Client: The target is an HPt domain-containing protein from Gammaproteobacteria, and the binder is a 72-residue minibinder.

Target sequence: MNMARLNMSQIDELKDLMEEAFADLVETYISDCEEKITRLRAAIEASDAPLSAEISHSLKGSSANICAEDLSDLFKAIEDQARLDNLSQMPQPFSDVQDEYQRVKGALQNLL

Starting design: SLERFLKFLSKEDRGKVLDRLFDFFSGFFDFFVDDFEEKKKNGGSEEELERFERIYDAFSDLLEAIYELRNQ

Here is the predicted structure of the unmutated complex.
């Protein structure tokens, strides 16, 4: 997707604009994202659709803010399914989240 | 720096970029402030609160610079 490649360029621009605070932003995002991904897995396994939607919504927003739009779209898909109370099909979308998150984490750490 | 980033753009493109940056950081800043206030209320660690403060200061400085460039 062209937006995904443009957003990688935006990550470099964000780094330039934030200077020293960029490392703080990346570390804060990584810590928050890993905590919430753990909570999201537990909520899905417990079939807690409202909680799954709430956590996914938060992760969608923070991922968009760090210019990780593919990851943000994956969280949006989980949020949409949770709002339809359709959690039984979540193993694949959640696996996709884990894979994309590792790519995002590696990319952010390489910019440090 | 913001000025270095903008110098290679036309006047029209500078305006578009400044508007997009303002919207991005304004939205992020509002969200971030709510999160920061929650961390202070719940007793976040000194290191964690210092990180949030540095991020807050960086966003505040960027929004001010964007505002000045849009209004010169």
């Amino acid at each position: 997707m062209n937006m995904a490649r443009l957003n990688m360029s935006q990550i470099d621009e964000l780094k330039d604009l934030m200077e020293e605070a960029f490392a703080d932003l990346v570390e804060t995002y990584i810590s928050d994202c890993e905590e919430k991904i753990t909570r999201l897995r537990a909520a899905i396994e417990a079939s807690d659709a409202p909680l799954s939607a709430e956590i996914s919504h938060s992760l969608k927003g923070s991922s968009a803010n760090i210019c990780a739009e593919d990851l943000s779209d994956l969280f949006k898909a989980i949020e949409d399914q949770a709002r339809l109370d359709n959690l039984s099909q979540m193993p694949q979308p959640f696996s996709d989240v884990q894979d994309e998150y590792q790519r995002v984490k590696g990319a952010l750490q390489n910019l440090l | 720096s913001l000025e270095r980033f903008l110098k290679f753009l036309s006047k029209e493109d500078r305006g578009k970029v400044l508007d997009r940056l303002f919207d991005f950081f304004s939205g992020f800043f509002d969200f971030f402030v709510d999160d920061f206030e929650e961390k202070k209320k719940n007793g976040g660690s000194e290191e964690e609160l210092e990180r949030f403060e540095r991020i807050y200061d960086a966003f505040s400085d960027l929004l001010e610079a964007i505002y000045e460039l849009r209004n010169q």

What is the site like?

Consultant: It is mostly helical. The target's L14, L17, M18 and L25 form a hydrophobic patch, with acidic E13, D16 and D24 and polar T28 and N65 nearby. Every structure here is a model, and every verdict on binding is a prediction drawn from a modeled interface.

Client: The first design puts F28K/R54F into the binder's second and third helices. What happens?

Consultant: The pair is computed to be unfavorable. Binder F28 originally rests against the target's L25 and N65, while R54 forms a salt bridge with the target's D24. With both replaced, the binder has no reliable placement. A charge beside leucine or a missing ion pair could be responsible.

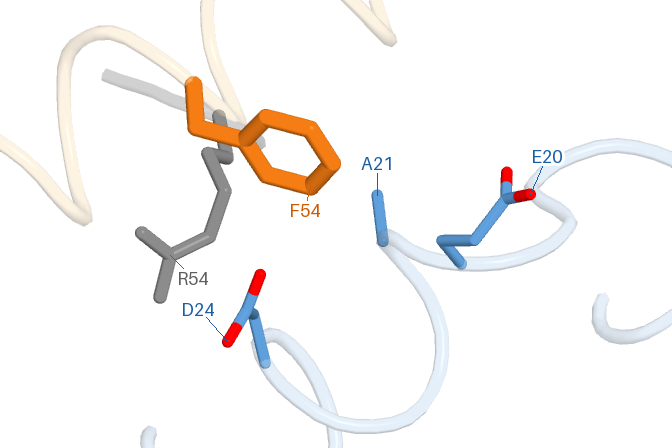
R54F overlaid on the starting model near the target's E20, A21 and D24, with the old side chain gray, the new one orange and target residues blue. The close-ups each come from a single predicted structure, whose polar contacts are dashed; some don't hold up in repeat predictions, and the text doesn't count them.

Client: And F28L by itself?

Consultant: It is computed to be unfavorable too, leaving the binding mode uncertain. Leucine is hydrophobic but smaller, so this version of the binder may depend on the ring's reach to the target's L25 and N65.

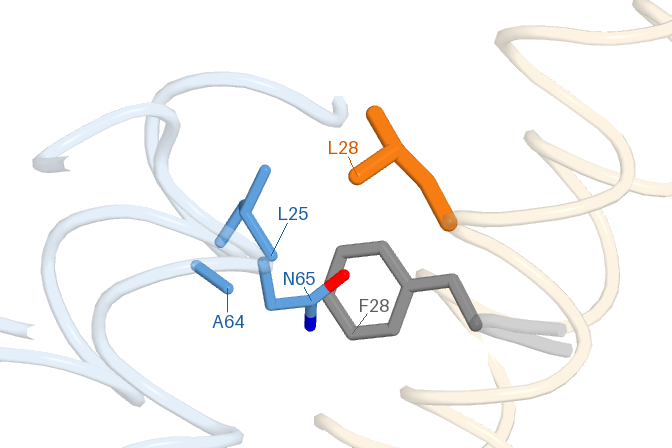
F28L beside the target's L25, A64 and N65.

Client: What about F52Y/A58L in the third helix?

Consultant: That combination is computed to be unfavorable. Binder F52 lies against the target's T28, and A58 just grazes its M18 and A21. The enlarged side chains may crowd the interface, but with no dependable model of the complex, neither can be singled out. The starting design remains the current lead.

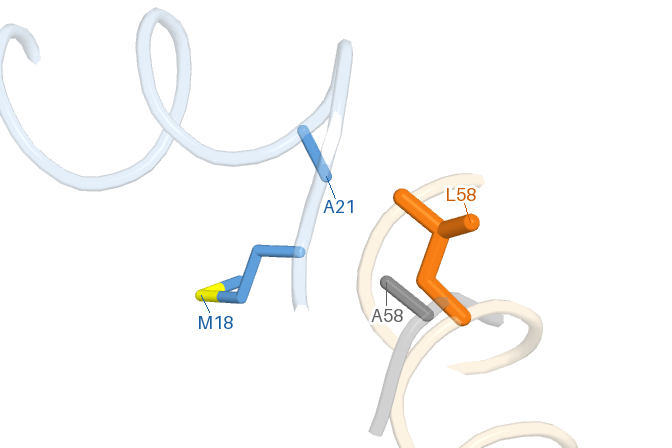
A58L overlaid on the starting model near the target's M18 and A21.

Client: How does F32Y/F59A fare?

Consultant: It is computed to be favorable and becomes the current lead. Binder F32 has no consistent partner, whereas Y32 reaches the target's L25. A59 gives up the contact F59 makes with the target's M18, which binder F28 now picks up. Binder F24 also meets the target's L14, and R20 pairs with its E13. Removing a bulky ring may let the helices settle differently, though the credit belongs to the pair.

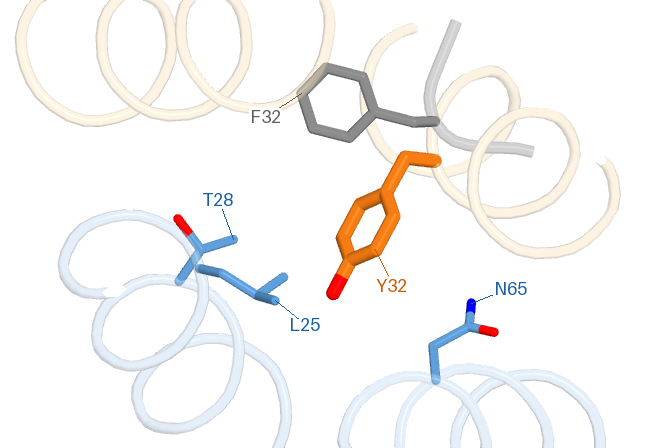
F32Y with the target's L25, T28 and N65.

Client: What does S1G do at the binder's N-terminus?

Consultant: The change is computed to be neutral, so it is not kept. Serine and glycine both only brush the target's D16, L17 and E19, suggesting that the serine side chain contributes little here.

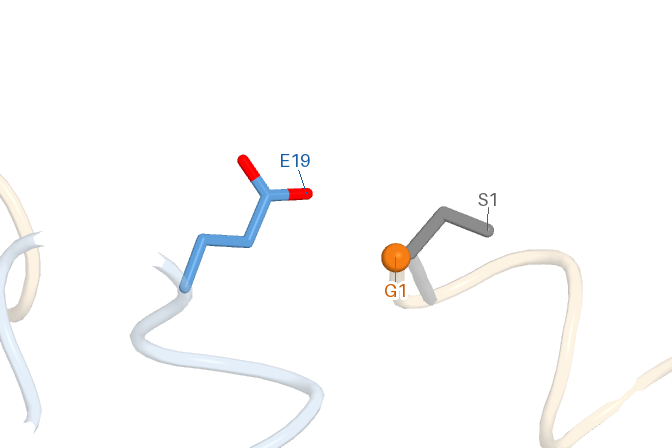
S1G near the target's E19.

Client: And L62F, in the third helix?

Consultant: This one is computed to be neutral, and leucine stays. Either side chain sits against the target's L17. Elsewhere, gains and losses may cancel: binder F24 adds a backbone hydrogen bond with the target's N65, for example, while F25 leaves its L14 and F28 leaves its M18 and N65.

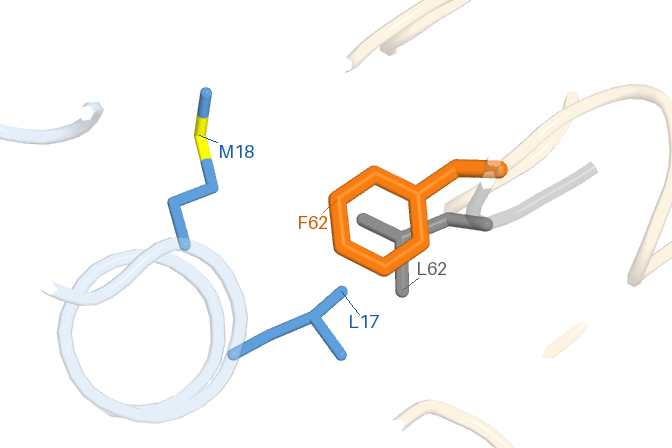
L62F beside the target's L17 and M18.

Client: What comes of F31L, in the second helix?

Consultant: It is computed to be about even with the current lead and is not adopted. Binder F31 covers the target's S58 and S62, while leucine shifts to its G61, S62 and N65. This stretch of small and polar residues seems to accept either hydrophobic shape.

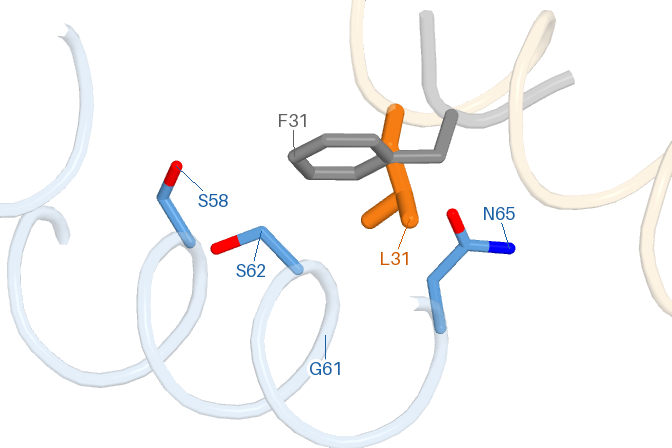
F31L with the target's S58, G61, S62 and N65.

Client: How about F5E, in the first helix?

Consultant: F5E is computed to be favorable and joins the current lead. Glutamate keeps the ring's contacts with the target's E13 and L17, although it brings negative charge close to its E13 and D16, which would normally repel. Meanwhile binder S1 gains a backbone hydrogen bond with the target's D16, R4 settles against that same residue, and F24 loses the target's L14. Better seating of the N-terminus may outweigh the repulsion.

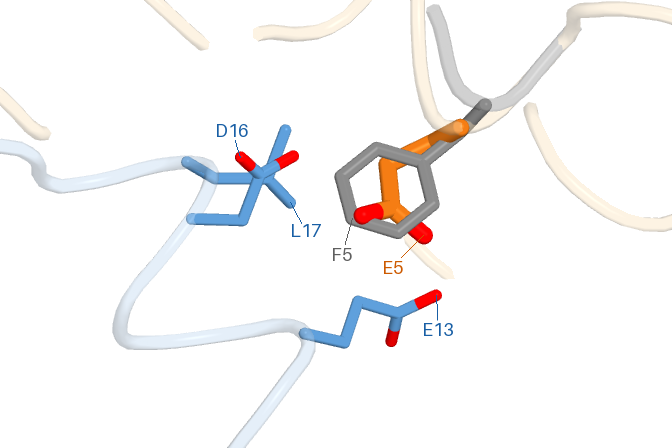
F5E among the target's E13, D16 and L17.

Client: What if the binder now takes S1Y?

Consultant: The result is computed to be strongly unfavorable. Tyrosine lies against the target's D16 and L17, but the backbone hydrogen bonding between S1 and D16 disappears. Binder R4 also loses its salt bridge to that aspartate, and E5 leaves the target's E13. A large ring probably displaces the end of the helix.

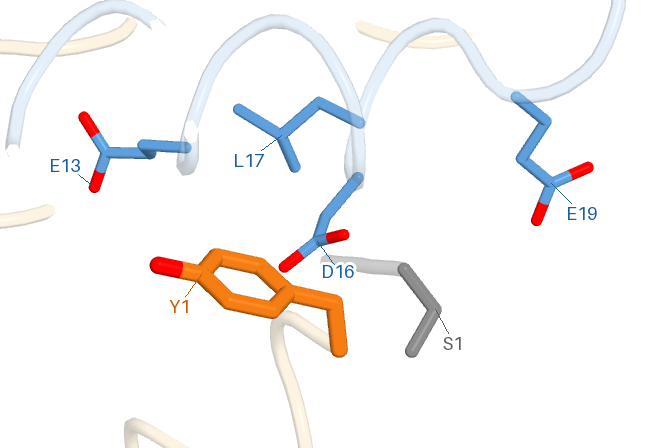
S1Y near the target's E13, D16, L17 and E19.

Client: And L2Q/R51Y, in the first and third helices?

Consultant: Together they are computed to be strongly unfavorable, and the binder finds no convincing position. Binder L2 normally touches the target's L17, while R51 lies along its D24 and E27 and hydrogen-bonds to its T28. One mutation makes a hydrophobic contact polar, and the other removes positive charge beside acids. Either could do the damage.

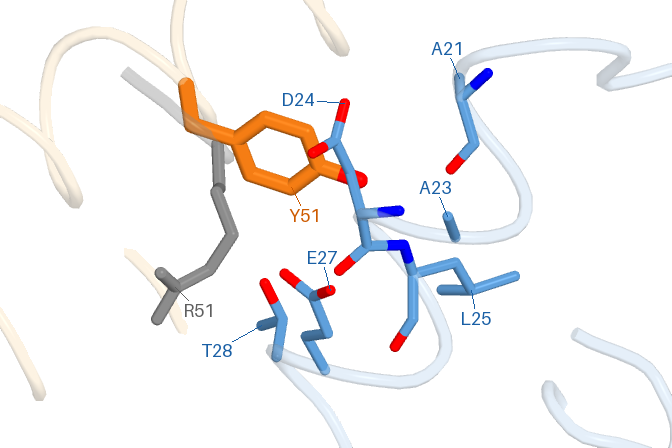
R51Y overlaid on the current lead's model near the target's A21, A23, D24, L25, E27 and T28.

Client: What does F28Y do?

Consultant: That added hydroxyl is computed to be strongly unfavorable. Binder F28 touches the target's M18, L25 and N65, but tyrosine keeps only L25. The binder moves, and its S1 and R4 lose their hold on the target's D16. The spot probably lacks room, or a suitable partner, for a polar tip.

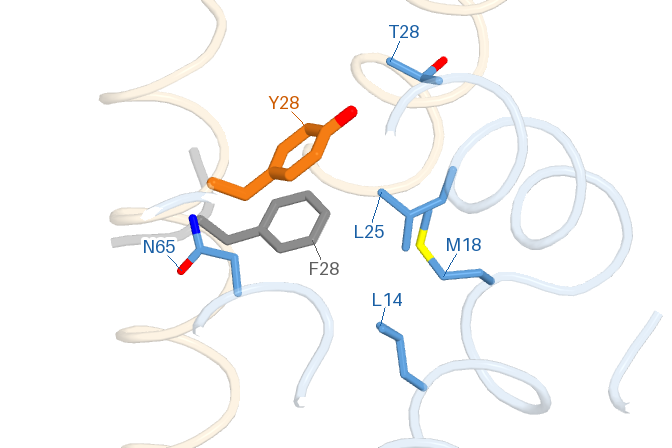
F28Y with the target's L14, M18, L25, T28 and N65.

Client: What about L62F again, now that the binder has E5?

Consultant: Here it is computed to be unfavorable. The ring still meets the target's L17, and binder F24 and F31 gain contacts with its N65. However, binder S1 and R4 let go of the target's D16. That may explain the difference from before, since this lead has more N-terminal contact to lose.

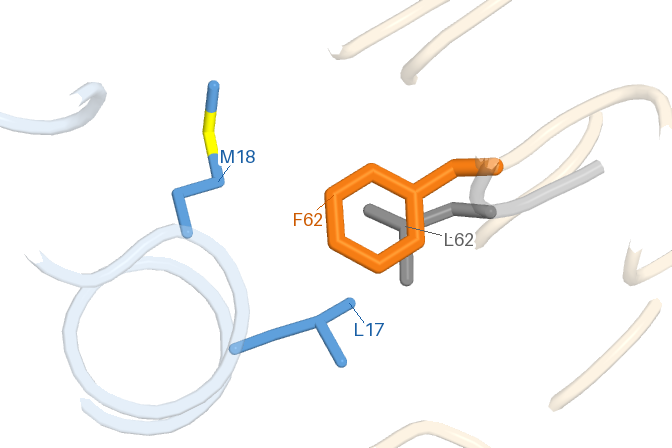
L62F in the E5-containing binder, beside the target's L17 and M18.

Client: How does R54F/A58I turn out?

Consultant: This design is computed to be strongly unfavorable, with no trustworthy arrangement of the complex. It removes binder R54's salt bridge to the target's D24 and puts a branched side chain where A58 fits against the target's M18. Both mutations echo earlier losing pairs, but neither position is changed alone, so lost charge and crowding both remain plausible.

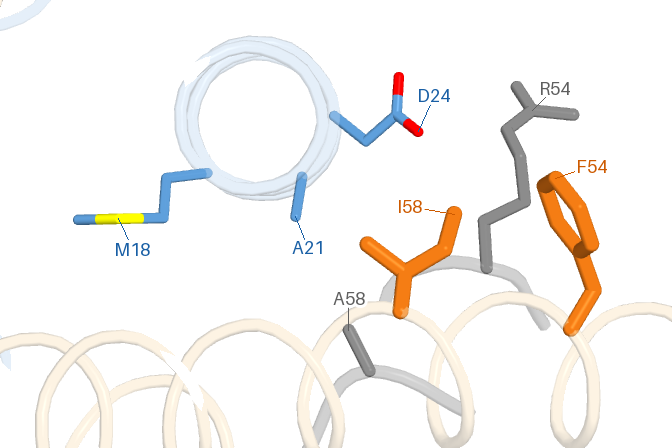
R54F/A58I near the target's M18, A21 and D24.

Client: And F28L on the current lead?

Consultant: This time the mutation is computed to be favorable, and it is carried forward. Leucine keeps the target's N65 but releases its M18 and L25. Binder F25 now reaches the target's M18 as A58 leaves it, and F24 regains the target's L14. With binder Y32 already covering the target's L25, a smaller residue may let the neighboring rings fit better. The same mutation loses in the starting design, so its value depends on the mutations around it.

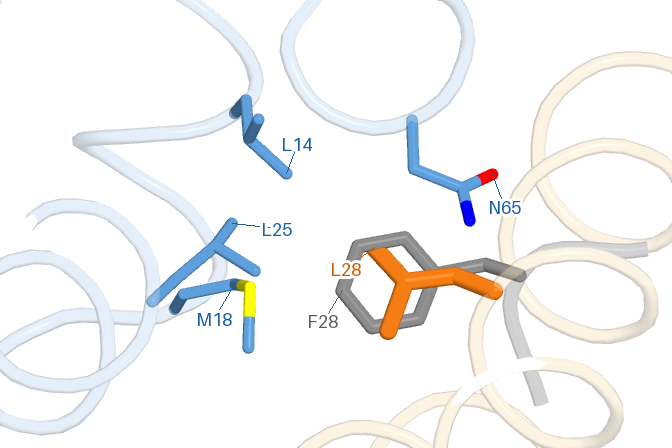
F28L with the target's L14, M18, L25 and N65.

Client: What is the effect of K39R, in the second helix?

Consultant: The swap is computed to be neutral, so lysine stays. Both side chains form salt bridges with the target's D32 and E35, although arginine also approaches its positively charged K36. Either basic residue appears adequate.

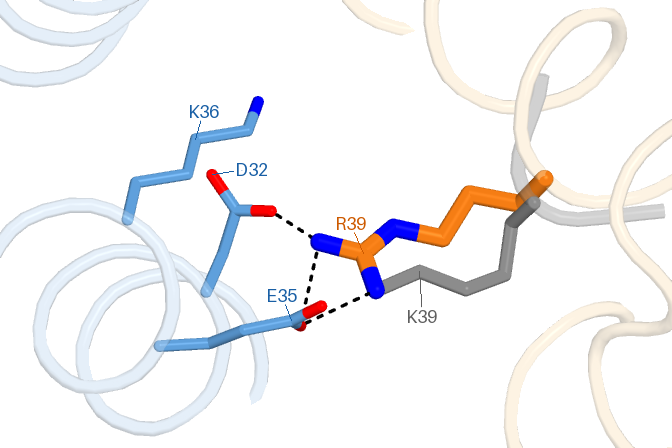
K39R near the target's D32, E35 and K36.

Client: What about E5L/L62M?

Consultant: The two are computed to be unfavorable. Binder L5 removes the charge conflict and still touches the target's E13, but loses its L17, which binder M62 contacts as L62 does. Despite new contacts from binder R20 and F24, the hydrogen bond from S1 and the salt bridge from R4 to the target's D16 vanish. Either mutation might be unsettling the N-terminus.

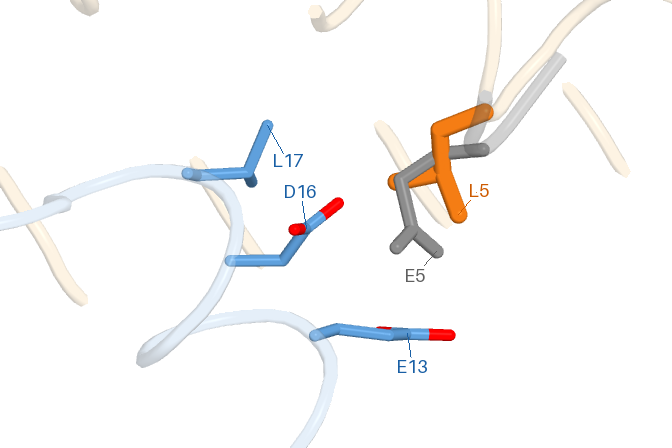
E5L beside the target's E13, D16 and L17.

Client: And R4N, in the first helix?

Consultant: It is computed to be essentially neutral and is not kept. Binder R4 lies against the target's D16 and forms a salt bridge, whereas asparagine hardly reaches it. That bridge therefore looks dispensable, and its loss in other designs may be a symptom of wider movement.

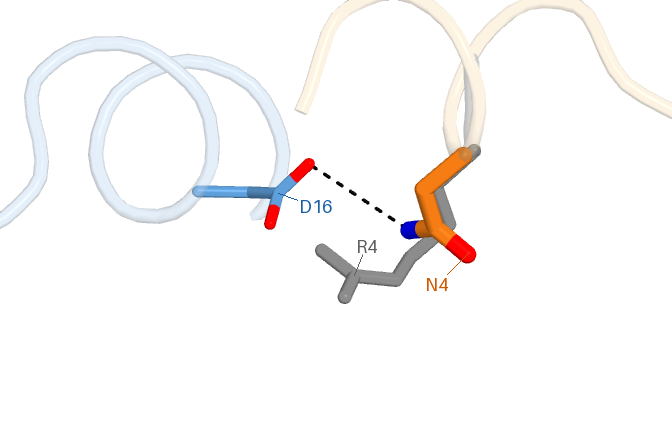
R4N next to the target's D16.

Client: What happens with L28Q?

Consultant: Glutamine is computed to be strongly unfavorable. Binder L28 rests against the target's N65, but after the mutation no binding mode can be assigned with confidence. An amide might seem to suit asparagine, yet this position also borders the hydrophobic patch, where burying a polar group is probably costly.

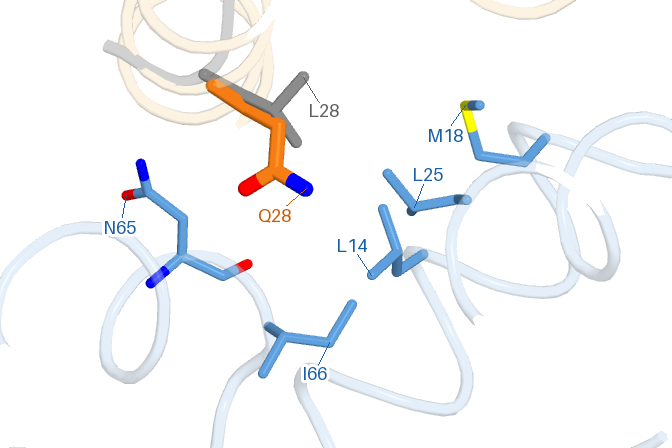
L28Q among the target's L14, M18, L25, N65 and I66.

Client: Which design is best overall?

Consultant: The one carrying F5E/F28L/F32Y/F59A. It is predicted to bind far better than the starting design, with a confidently modeled interface.

Final design: SLERELKFLSKEDRGKVLDRLFDFFSGLFDFYVDDFEEKKKNGGSEEELERFERIYDAASDLLEAIYELRNQ

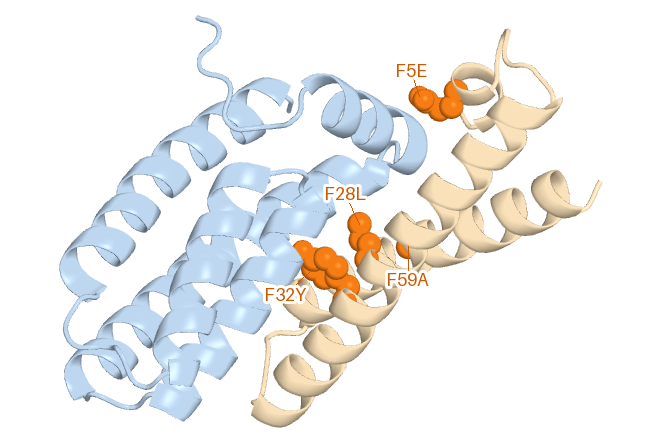
The final complex, with the target pale blue, the binder pale orange and side chains that differ from the start as orange spheres.

Client: So what does this target want from a binder?

Consultant: The predictions favor hydrophobic coverage of the target's L14, L17, M18 and L25, supplied by binder L2, L21, F24, F25, Y32, I55 and L62. Binder position 28 does best nonpolar, with leucine preferred once E5, Y32 and A59 are present, while position 31 accepts phenylalanine or leucine.

Around that core, the models favor basic residues facing the target's acids: binder R20 at E13, K39 or R39 at D32 and E35, and R51 and R54 at D24. Those last two arginines are only changed in pairs with other positions, so their individual importance is uncertain. A small first residue and E5 suit the approach to the target's D16, where backbone hydrogen bonding seems to matter more than R4's salt bridge.

The predictions argue against polar groups at binder position 28, aromatic bulk at 1 or 62 once the N-terminus is seated, and, more tentatively, enlarging A58. Above all, they favor judging each side chain among its neighbors, because the same mutation can hurt one design and help another.